Mutating a nanobody against a MepB family protein

This site on a MepB family protein from Bacteroidota poses a mixed chemical problem. Its helices and loops place hydrophobic side chains among amides and charged groups, so a nanobody must cover nonpolar surface while leaving polar atoms with partners or access to water. Nothing here rests on binding measurements: every structure and every effect is a prediction.

Target sequence: MTYEINQLQVSVFSKLELPISNVHPDLECQEYFGHNFQLNQYHIKSRKSKITPKKIGQFVTLWKRNPGTKETEPFSYLDYFDFYIIISESEHQSGFFFFPKSILIQKQILTSPSKEGKRGFRVYPNWDIPQNKQAQKTQDWQKQFFIDFSDDHFLTKFEQILNLKD

Starting nanobody: DVQLVESGGGLVQPGGSLRLSCAASGFTSSDAALGWFRQAPGKEREFIGAITPRRGRMFYAVSVKGRFTISRDNSKNTLYLQMNSLRPEDTAVYYCAAAGYAIITVSDVKYWGQGTLVTVSS

A model of the two together, with the target as the first chain:
């Protein structure tokens, strides 16, 4: 079990008695520490975002390789998973985004019948202070799903988001 | 035009009970996460509890669990906080809060009420 997944297990999953199983690295997403696993009955895709030079926020990918064409494409609303976890760290702070699949559809990260999704996108943990209006709007919706380990009640927020499913 | 208006605060003796109301307008209460915070003099706003959208599952801070109950009446677009076994340390201004999906910190909250004062004293 990698450091990143072990951090989630120790800080969140074990404390809520949520069993983790079927942990597999995503070999095509090693740069972002990609894994797929089950948390109780839920199917999770996880990544770790990267701080990029000279730009506020962090970058992460969410794509797959088409078995027929061999080219990359965004994940779609038809792909099977329940939540997308993005572990985010800075020098002194850490947390993770806990996105239900439905939100990724709503925000057009996943391909839908009406619009192609994105292969990657920026995330803004609560400690980042973006200066432009578009980034601020992006942070405004993303922060609703961000679990900051420095918050006294972060486990309660995780449970609230988990209960949005179904 | 979203508004949250708290009412029901007042003076109550230790061990007593009090029920706060939060009337919501400008949105449907079942479509949002709703919650309560409190702020004692000289302290930061403290999360008390929240109710999730639609299914209405309640979550509480450890300090109030078992004594406080959150409920929602969707026909009245109103959130309630029932406070029992009140203690002097429960003295605070109580704030109603709304957000899209989840609430545990001040930064989660999109809309605040103006607050209602609860004083627990002999």
């Amino acid at each position: 079990m990698t450091y990143e997944i072990n951090q989630l297990q120790v800080s969140v999953f074990s404390k809520l008695e949520l069993p983790i199983s079927n942990v597999h690295p995503d070999l095509e997403c090693q740069e972002y520490f990609g894994h797929n696993f089950q948390l109780n009955q839920y199917h999770i895709k996880s990544r770790k975002s990267k701080i990029t030079p000279k730009k506020i926020g962090q970058f992460v990918t969410l794509w797959k390789r088409n078995p027929g064409t061999k080219e990359t494409e965004p994940f779609s609303y038809l792909d099977y998973f329940d939540f997308y976890i993005i572990i985010s760290e800075s020098e002194h702070q850490s947390g993770f985004f806990f996105f239900p699949k439905s939100i990724l559809i709503q925000k057009q990260i996943l391909t839908s019948p009406s619009k192609e999704g994105k292969r990657g996108f920026r995330v803004y943990p609560n400690w980042d202070i973006p200066q432009n209006k578009q980034a601020q709007k992006t942070q405004d919706w993303q922060k609703q799903f961000f679990i900051d380990f420095s918050d006294d009640h972060f486990l309660t927020k995780f449970e609230q988001i988990l209960n949005l499913k179904d | 035009d979203v508004q949250l208006v708290e009412s029901g605060g007042g003076l109550v003796q230790p061990g007593g009970s009090l029920r706060l109301s939060c009337a919501a307008s400008g949105f449907t209460s079942s479509d949002a996460a709703l919650g309560w915070f409190r702020q004692a003099p000289g302290k930061e706003r403290e999360f008390i509890g929240a109710i999730t959208p639609r299914r209405g599952r309640m979550f509480y801070a450890v300090s109030v669990k078992g004594r406080f109950t959150i409920s929602r009446d969707n026909s009245k677009n109103t959130l309630y906080l029932q406070m029992n076994s009140l203690r002097p340390e429960d003295t605070a201004v109580y704030y109603c809060a709304a957000a899209g999906y989840a609430i545990i910190t001040v930064s989660d909250v999109k809309y605040w009420g103006q607050g209602t004062l609860v004083t627990v004293s002999s």

Numbering runs sequentially along each chain and follows no antibody scheme. All mutations are in the nanobody, whose binding loops are CDR1, CDR2 and CDR3. Each trial is compared with the parent sequence, the best design so far, and only improvements are carried forward.

Problem 1. What follows when A32Y puts a large aromatic side chain in CDR1?

Solution. Predicted binding is improved, and Y32 joins the parent sequence. Neither alanine nor tyrosine touches the target consistently, so contacts do not explain the gain. An effect on loop shape is one possibility.

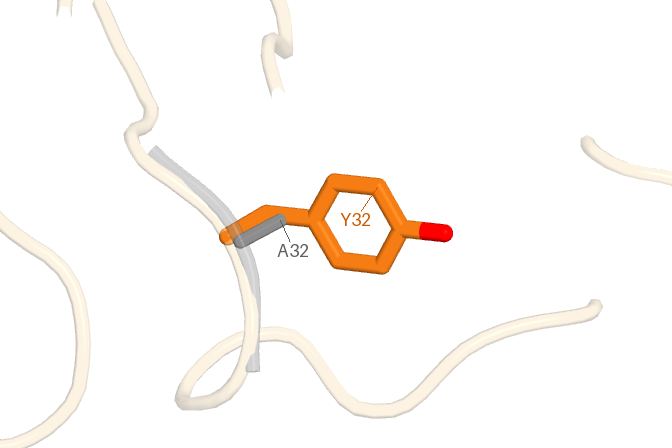
Close-up of A32Y, with the old side chain gray and the new one orange; target residues, otherwise blue, are too distant to appear. The close-ups each come from a single predicted structure, whose polar contacts are dashed; the text goes by what most predictions agree on, which may be fewer bonds.

Problem 2. How does S29I, exchanging a small polar CDR1 residue for a branched hydrophobic one, fare?

Solution. The calculation favors it, and I29 is kept. The position has no stable contact with the target before or after, so the benefit is presumably indirect.

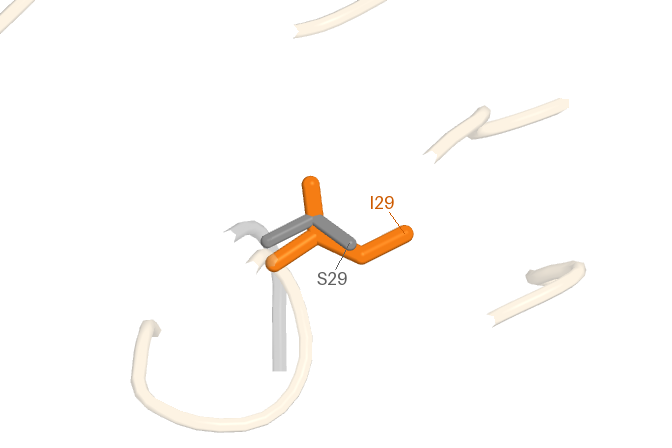
Close-up of S29I, with no target residue near enough to draw.

Problem 3. F59N replaces a CDR2 aromatic ring with a short amide. What is the effect?

Solution. Predicted binding is sharply reduced, so F59 stays. Its ring lies against the target's helical T156, E159 and Q160, whereas the asparagine variant cannot be placed reliably on the target. The ring probably covers the carbon-rich parts of these polar residues, which a small amide would do poorly.

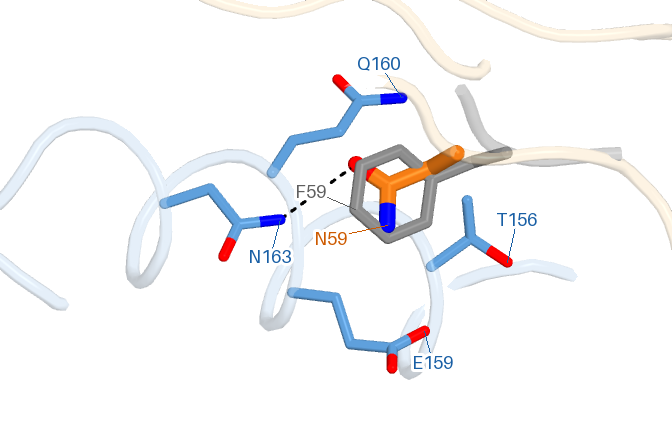
F59N with target T156, E159, Q160 and N163.

Problem 4. What happens when Y101V places valine in CDR3?

Solution. The mutation is predicted to be severely damaging. Tyrosine nestles against target I103, Q144, F145 and L164 and hydrogen-bonds to target Q106. Valine keeps the other contacts but loses those to target I103 and Q106, suggesting that this largely hydrophobic patch suits a long ring with a polar tip.

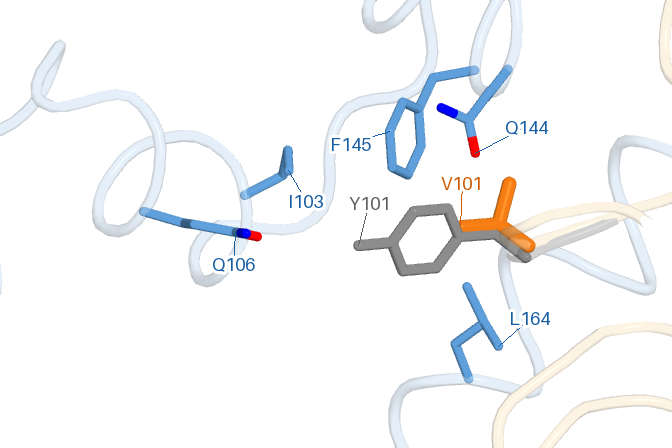
Y101V with target I103, Q106, Q144, F145 and L164.

Problem 5. G100A adds a methyl group in CDR3. How does the calculation respond?

Solution. It strongly disfavors the mutation. Both residues only graze target Q144, but nearby binder A102 loses its packing against target K157. Glycine may permit a backbone shape that seats the loop and that alanine cannot easily adopt.

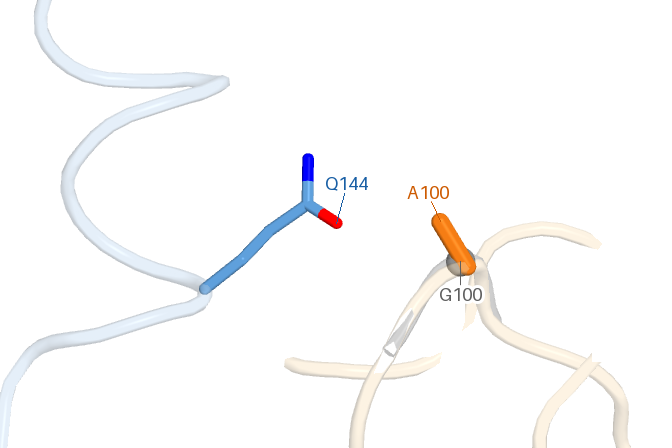
G100A beside target Q144.

Problem 6. What does a negative charge, introduced into CDR3 by S107D, do?

Solution. It greatly reduces predicted binding. Serine brushes target K143, while aspartate finds no lasting partner. Elsewhere, binder R55 gains a salt bridge to target D166, and the binder's G100 backbone gains a hydrogen bond to target Q144. These changes leave the large loss unexplained, but they show that a nearby lysine does not guarantee a salt bridge.

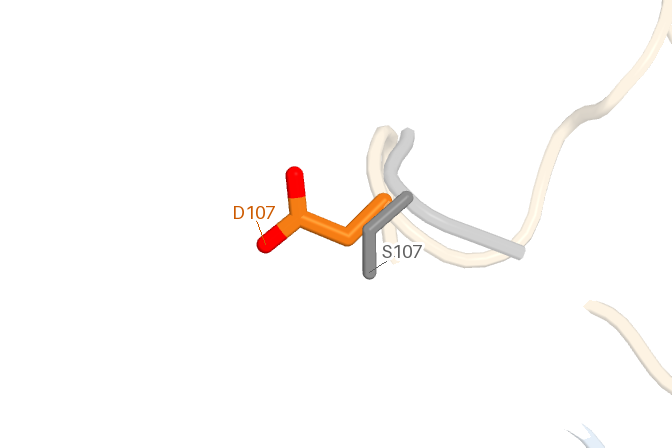
Close-up of S107D, with no target residue within drawing range.

Problem 7. How does P53W, from proline to tryptophan in CDR2, compare with the parent sequence?

Solution. It is heavily disfavored by the calculation. Proline rests against target L164, which tryptophan hardly touches. Binder R54 gains a hydrogen bond to that leucine's backbone, but binder F47 loses target H153 and T156, and binder I104 loses target D151. Such distant losses suggest that added bulk, or the loss of proline's rigidity, shifts the whole nanobody.

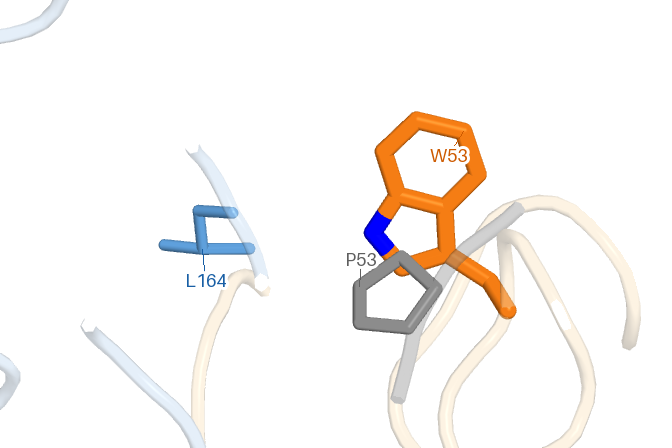
P53W beside target L164.

Problem 8. A102V enlarges a small CDR3 side chain. What results?

Solution. Predicted binding is reduced. Valine keeps alanine's contacts with target K157 and Q160 and adds target Q144 and I161, while the backbones of binder Y101 and S107 gain hydrogen bonds to target Q144 and K143. However, binder F47 loses its packing on target H153 and T156, as does binder T52 on target Q160. Closer local contact seems to cost fit elsewhere.

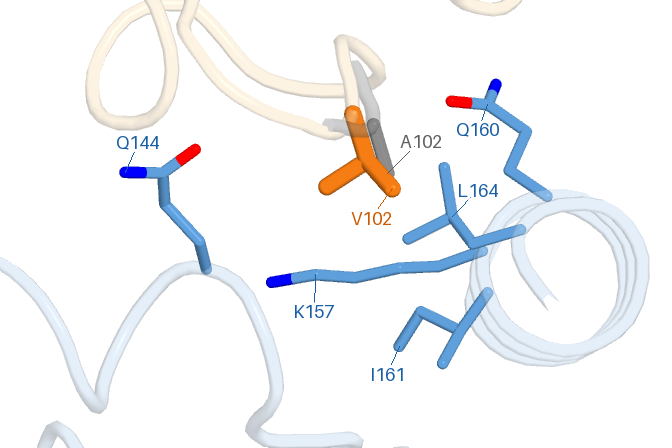
A102V with target Q144, K157, Q160, I161 and L164.

Problem 9. What is the effect of removing a positive charge from CDR2 through R57Q?

Solution. The mutation is predicted to be damaging. Glutamine preserves the hydrogen bond to target N163 and also packs against it, but binder A102 loses contact with target K157. Arginine's length or charge may matter, although the local contacts offer no clear reason.

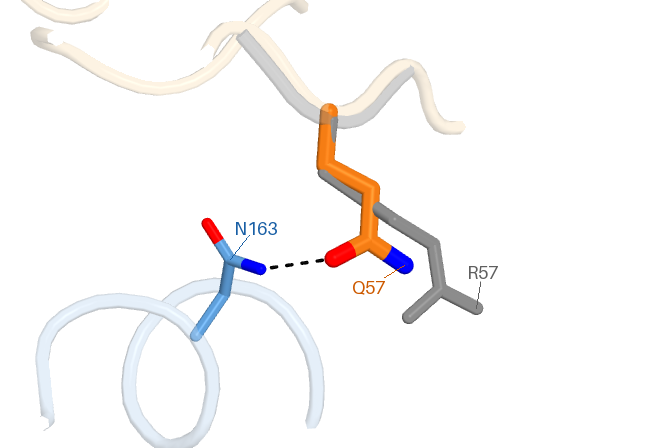
R57Q beside target N163.

Problem 10. I104T makes a CDR3 residue smaller and more polar. How does it fare?

Solution. It is predicted to be advantageous, and T104 enters the parent sequence. Threonine gives up isoleucine's contact with target D151 but still lies against target H153, T156 and K157, and binder D108 now packs against that lysine. A compact side chain bearing a hydroxyl plausibly suits these polar surroundings better.

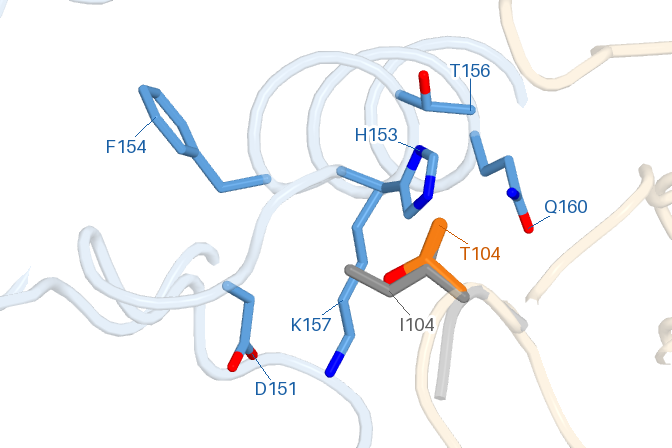
I104T with target D151, H153, F154, T156, K157 and Q160.

Problem 11. What comes of M58T, which shortens a CDR2 side chain?

Solution. Predicted binding is essentially unchanged, and M58 stays. Neither residue engages the target steadily, which may explain the indifference. Binder D108 loses its packing against target K157 without evident cost.

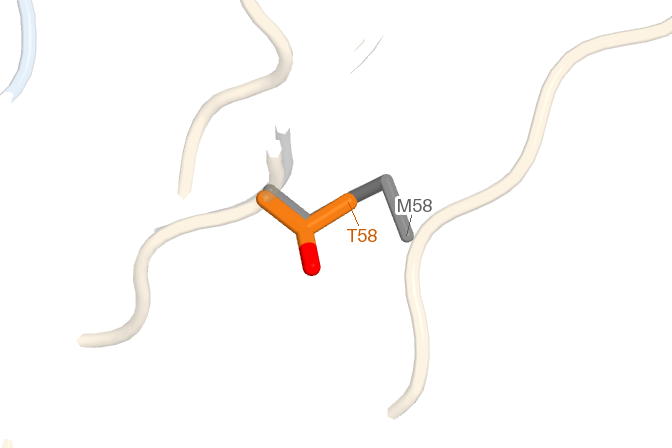
Close-up of M58T, with no target residue close enough to show.

Problem 12. F59L substitutes an aliphatic side chain for the CDR2 ring. What is the outcome?

Solution. The mutation is predicted to be tolerated, though it is not adopted. Leucine covers target T156, E159 and Q160 as phenylalanine does, although binder Y101 loses its hydrogen bond to target Q106 and binder D108 its packing on target K157. Set beside F59N, this suggests that position 59 needs hydrophobic bulk, which need not be aromatic.

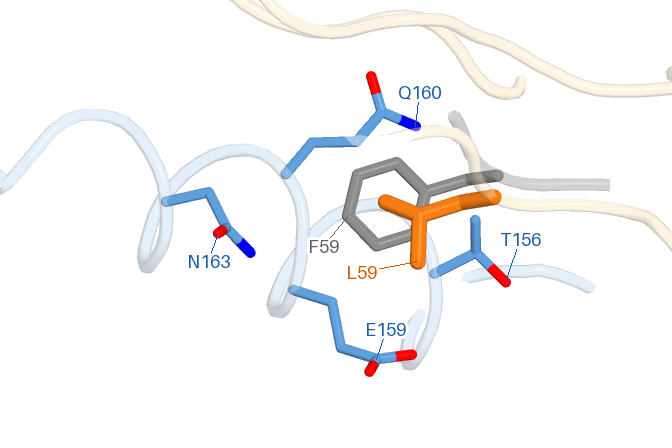
F59L with target T156, E159, Q160 and N163.

Problem 13. How does L34M, a swap of hydrophobic residues in CDR1, affect the design?

Solution. The calculation shows no real preference, so L34 remains. Neither side chain has a persistent target contact, and methionine probably fills a similar space in the nanobody.

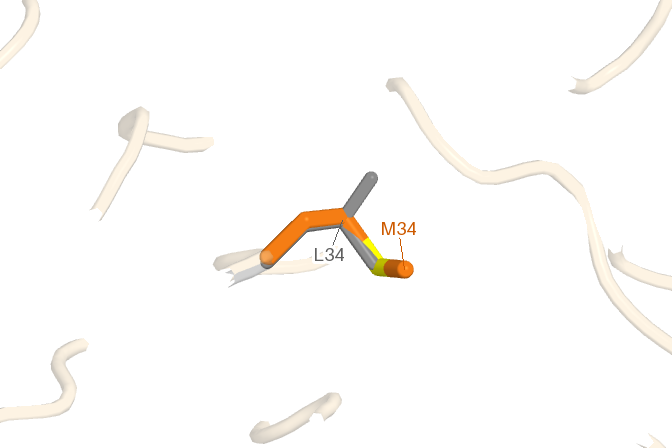
Close-up of L34M, with no target residue near enough to appear.

Problem 14. What happens when A102N brings an amide into CDR3?

Solution. The calculation disfavors it. Asparagine still packs against target K157 and Q160 and adds a hydrogen bond to the backbone of target Q144, while binder D108 loses its packing on target K157. Since valine is also disfavored, size is a likelier obstacle here than polarity alone.

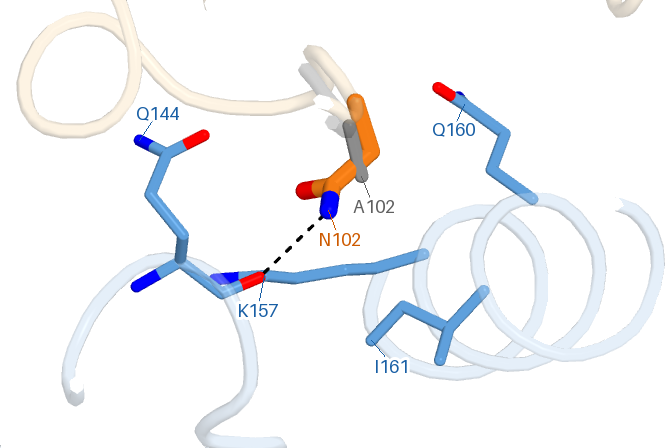
A102N with target Q144, K157, Q160 and I161.

Problem 15. I103V trims a carbon from the binder's CDR3. What follows?

Solution. Predicted binding is about the same, and the parent sequence stands. Either residue hydrogen-bonds to target Q160 through its backbone, which probably makes the trimming unimportant. Binder F59 also picks up a contact with target N163.

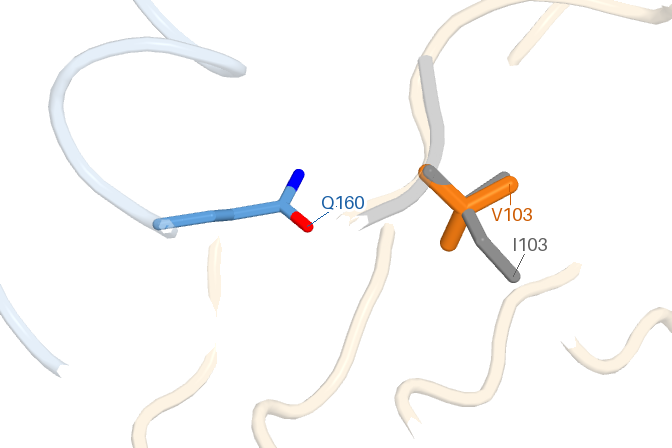
Binder mutation I103V beside target Q160.

Problem 16. How does R55T, replacing a long, charged CDR2 residue with a short, neutral one, turn out?

Solution. It is predicted to be tolerated, and R55 is retained. Arginine forms a salt bridge with target D166 and a hydrogen bond to the backbone of target K165. Threonine instead leans on target D166 and bonds to the backbone of target N163, a residue that binder F59 now also touches. The new contacts may offset the lost charge pair.

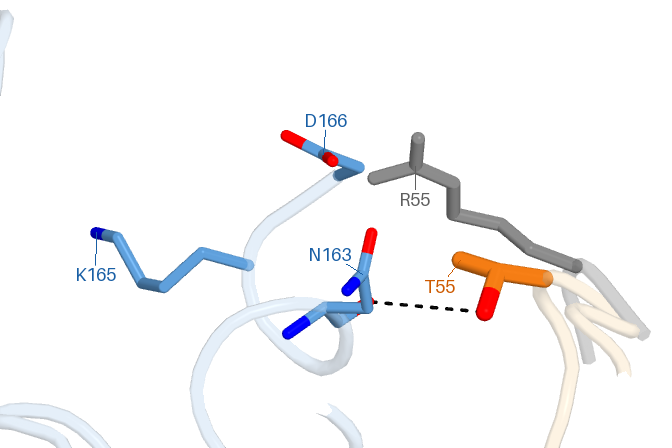
R55T with target N163, K165 and D166.

The best design overall carries S29I/A32Y/I104T. Its predicted binding is greatly improved over the start, and its interface is modelled with confidence.

Final nanobody: DVQLVESGGGLVQPGGSLRLSCAASGFTISDYALGWFRQAPGKEREFIGAITPRRGRMFYAVSVKGRFTISRDNSKNTLYLQMNSLRPEDTAVYYCAAAGYAITTVSDVKYWGQGTLVTVSS

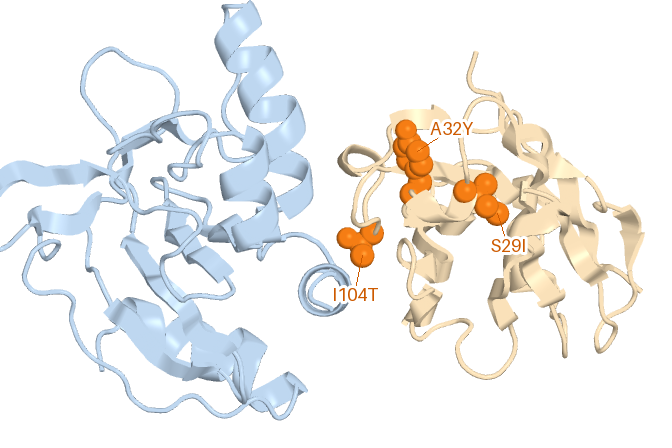
The whole final complex, with the target pale blue, the binder pale orange and the side chains changed by S29I/A32Y/I104T as orange spheres.

Against this target, the predictions favor tyrosine at binder position 101, reaching across the patch around target F145 and L164, and phenylalanine or leucine at binder position 59, lying along the target helix. They also favor the binder's compact P53, G100 and A102, its R57 beside target N163, and its T104 beside target H153, T156 and K157. Away from the contacts, binder I29 and Y32 are preferred. Binder F47, T52, T105 and the salt-bridging D108 complete the modelled interface, although no trial tests them.

Binder positions 34, 55, 58 and 103 accept the substitutions tried. The calculation argues against a short amide at 59, valine at 101, glutamine at 57, aspartate at 107, and added bulk at 53, 100 or 102, even where a larger side chain makes new contacts.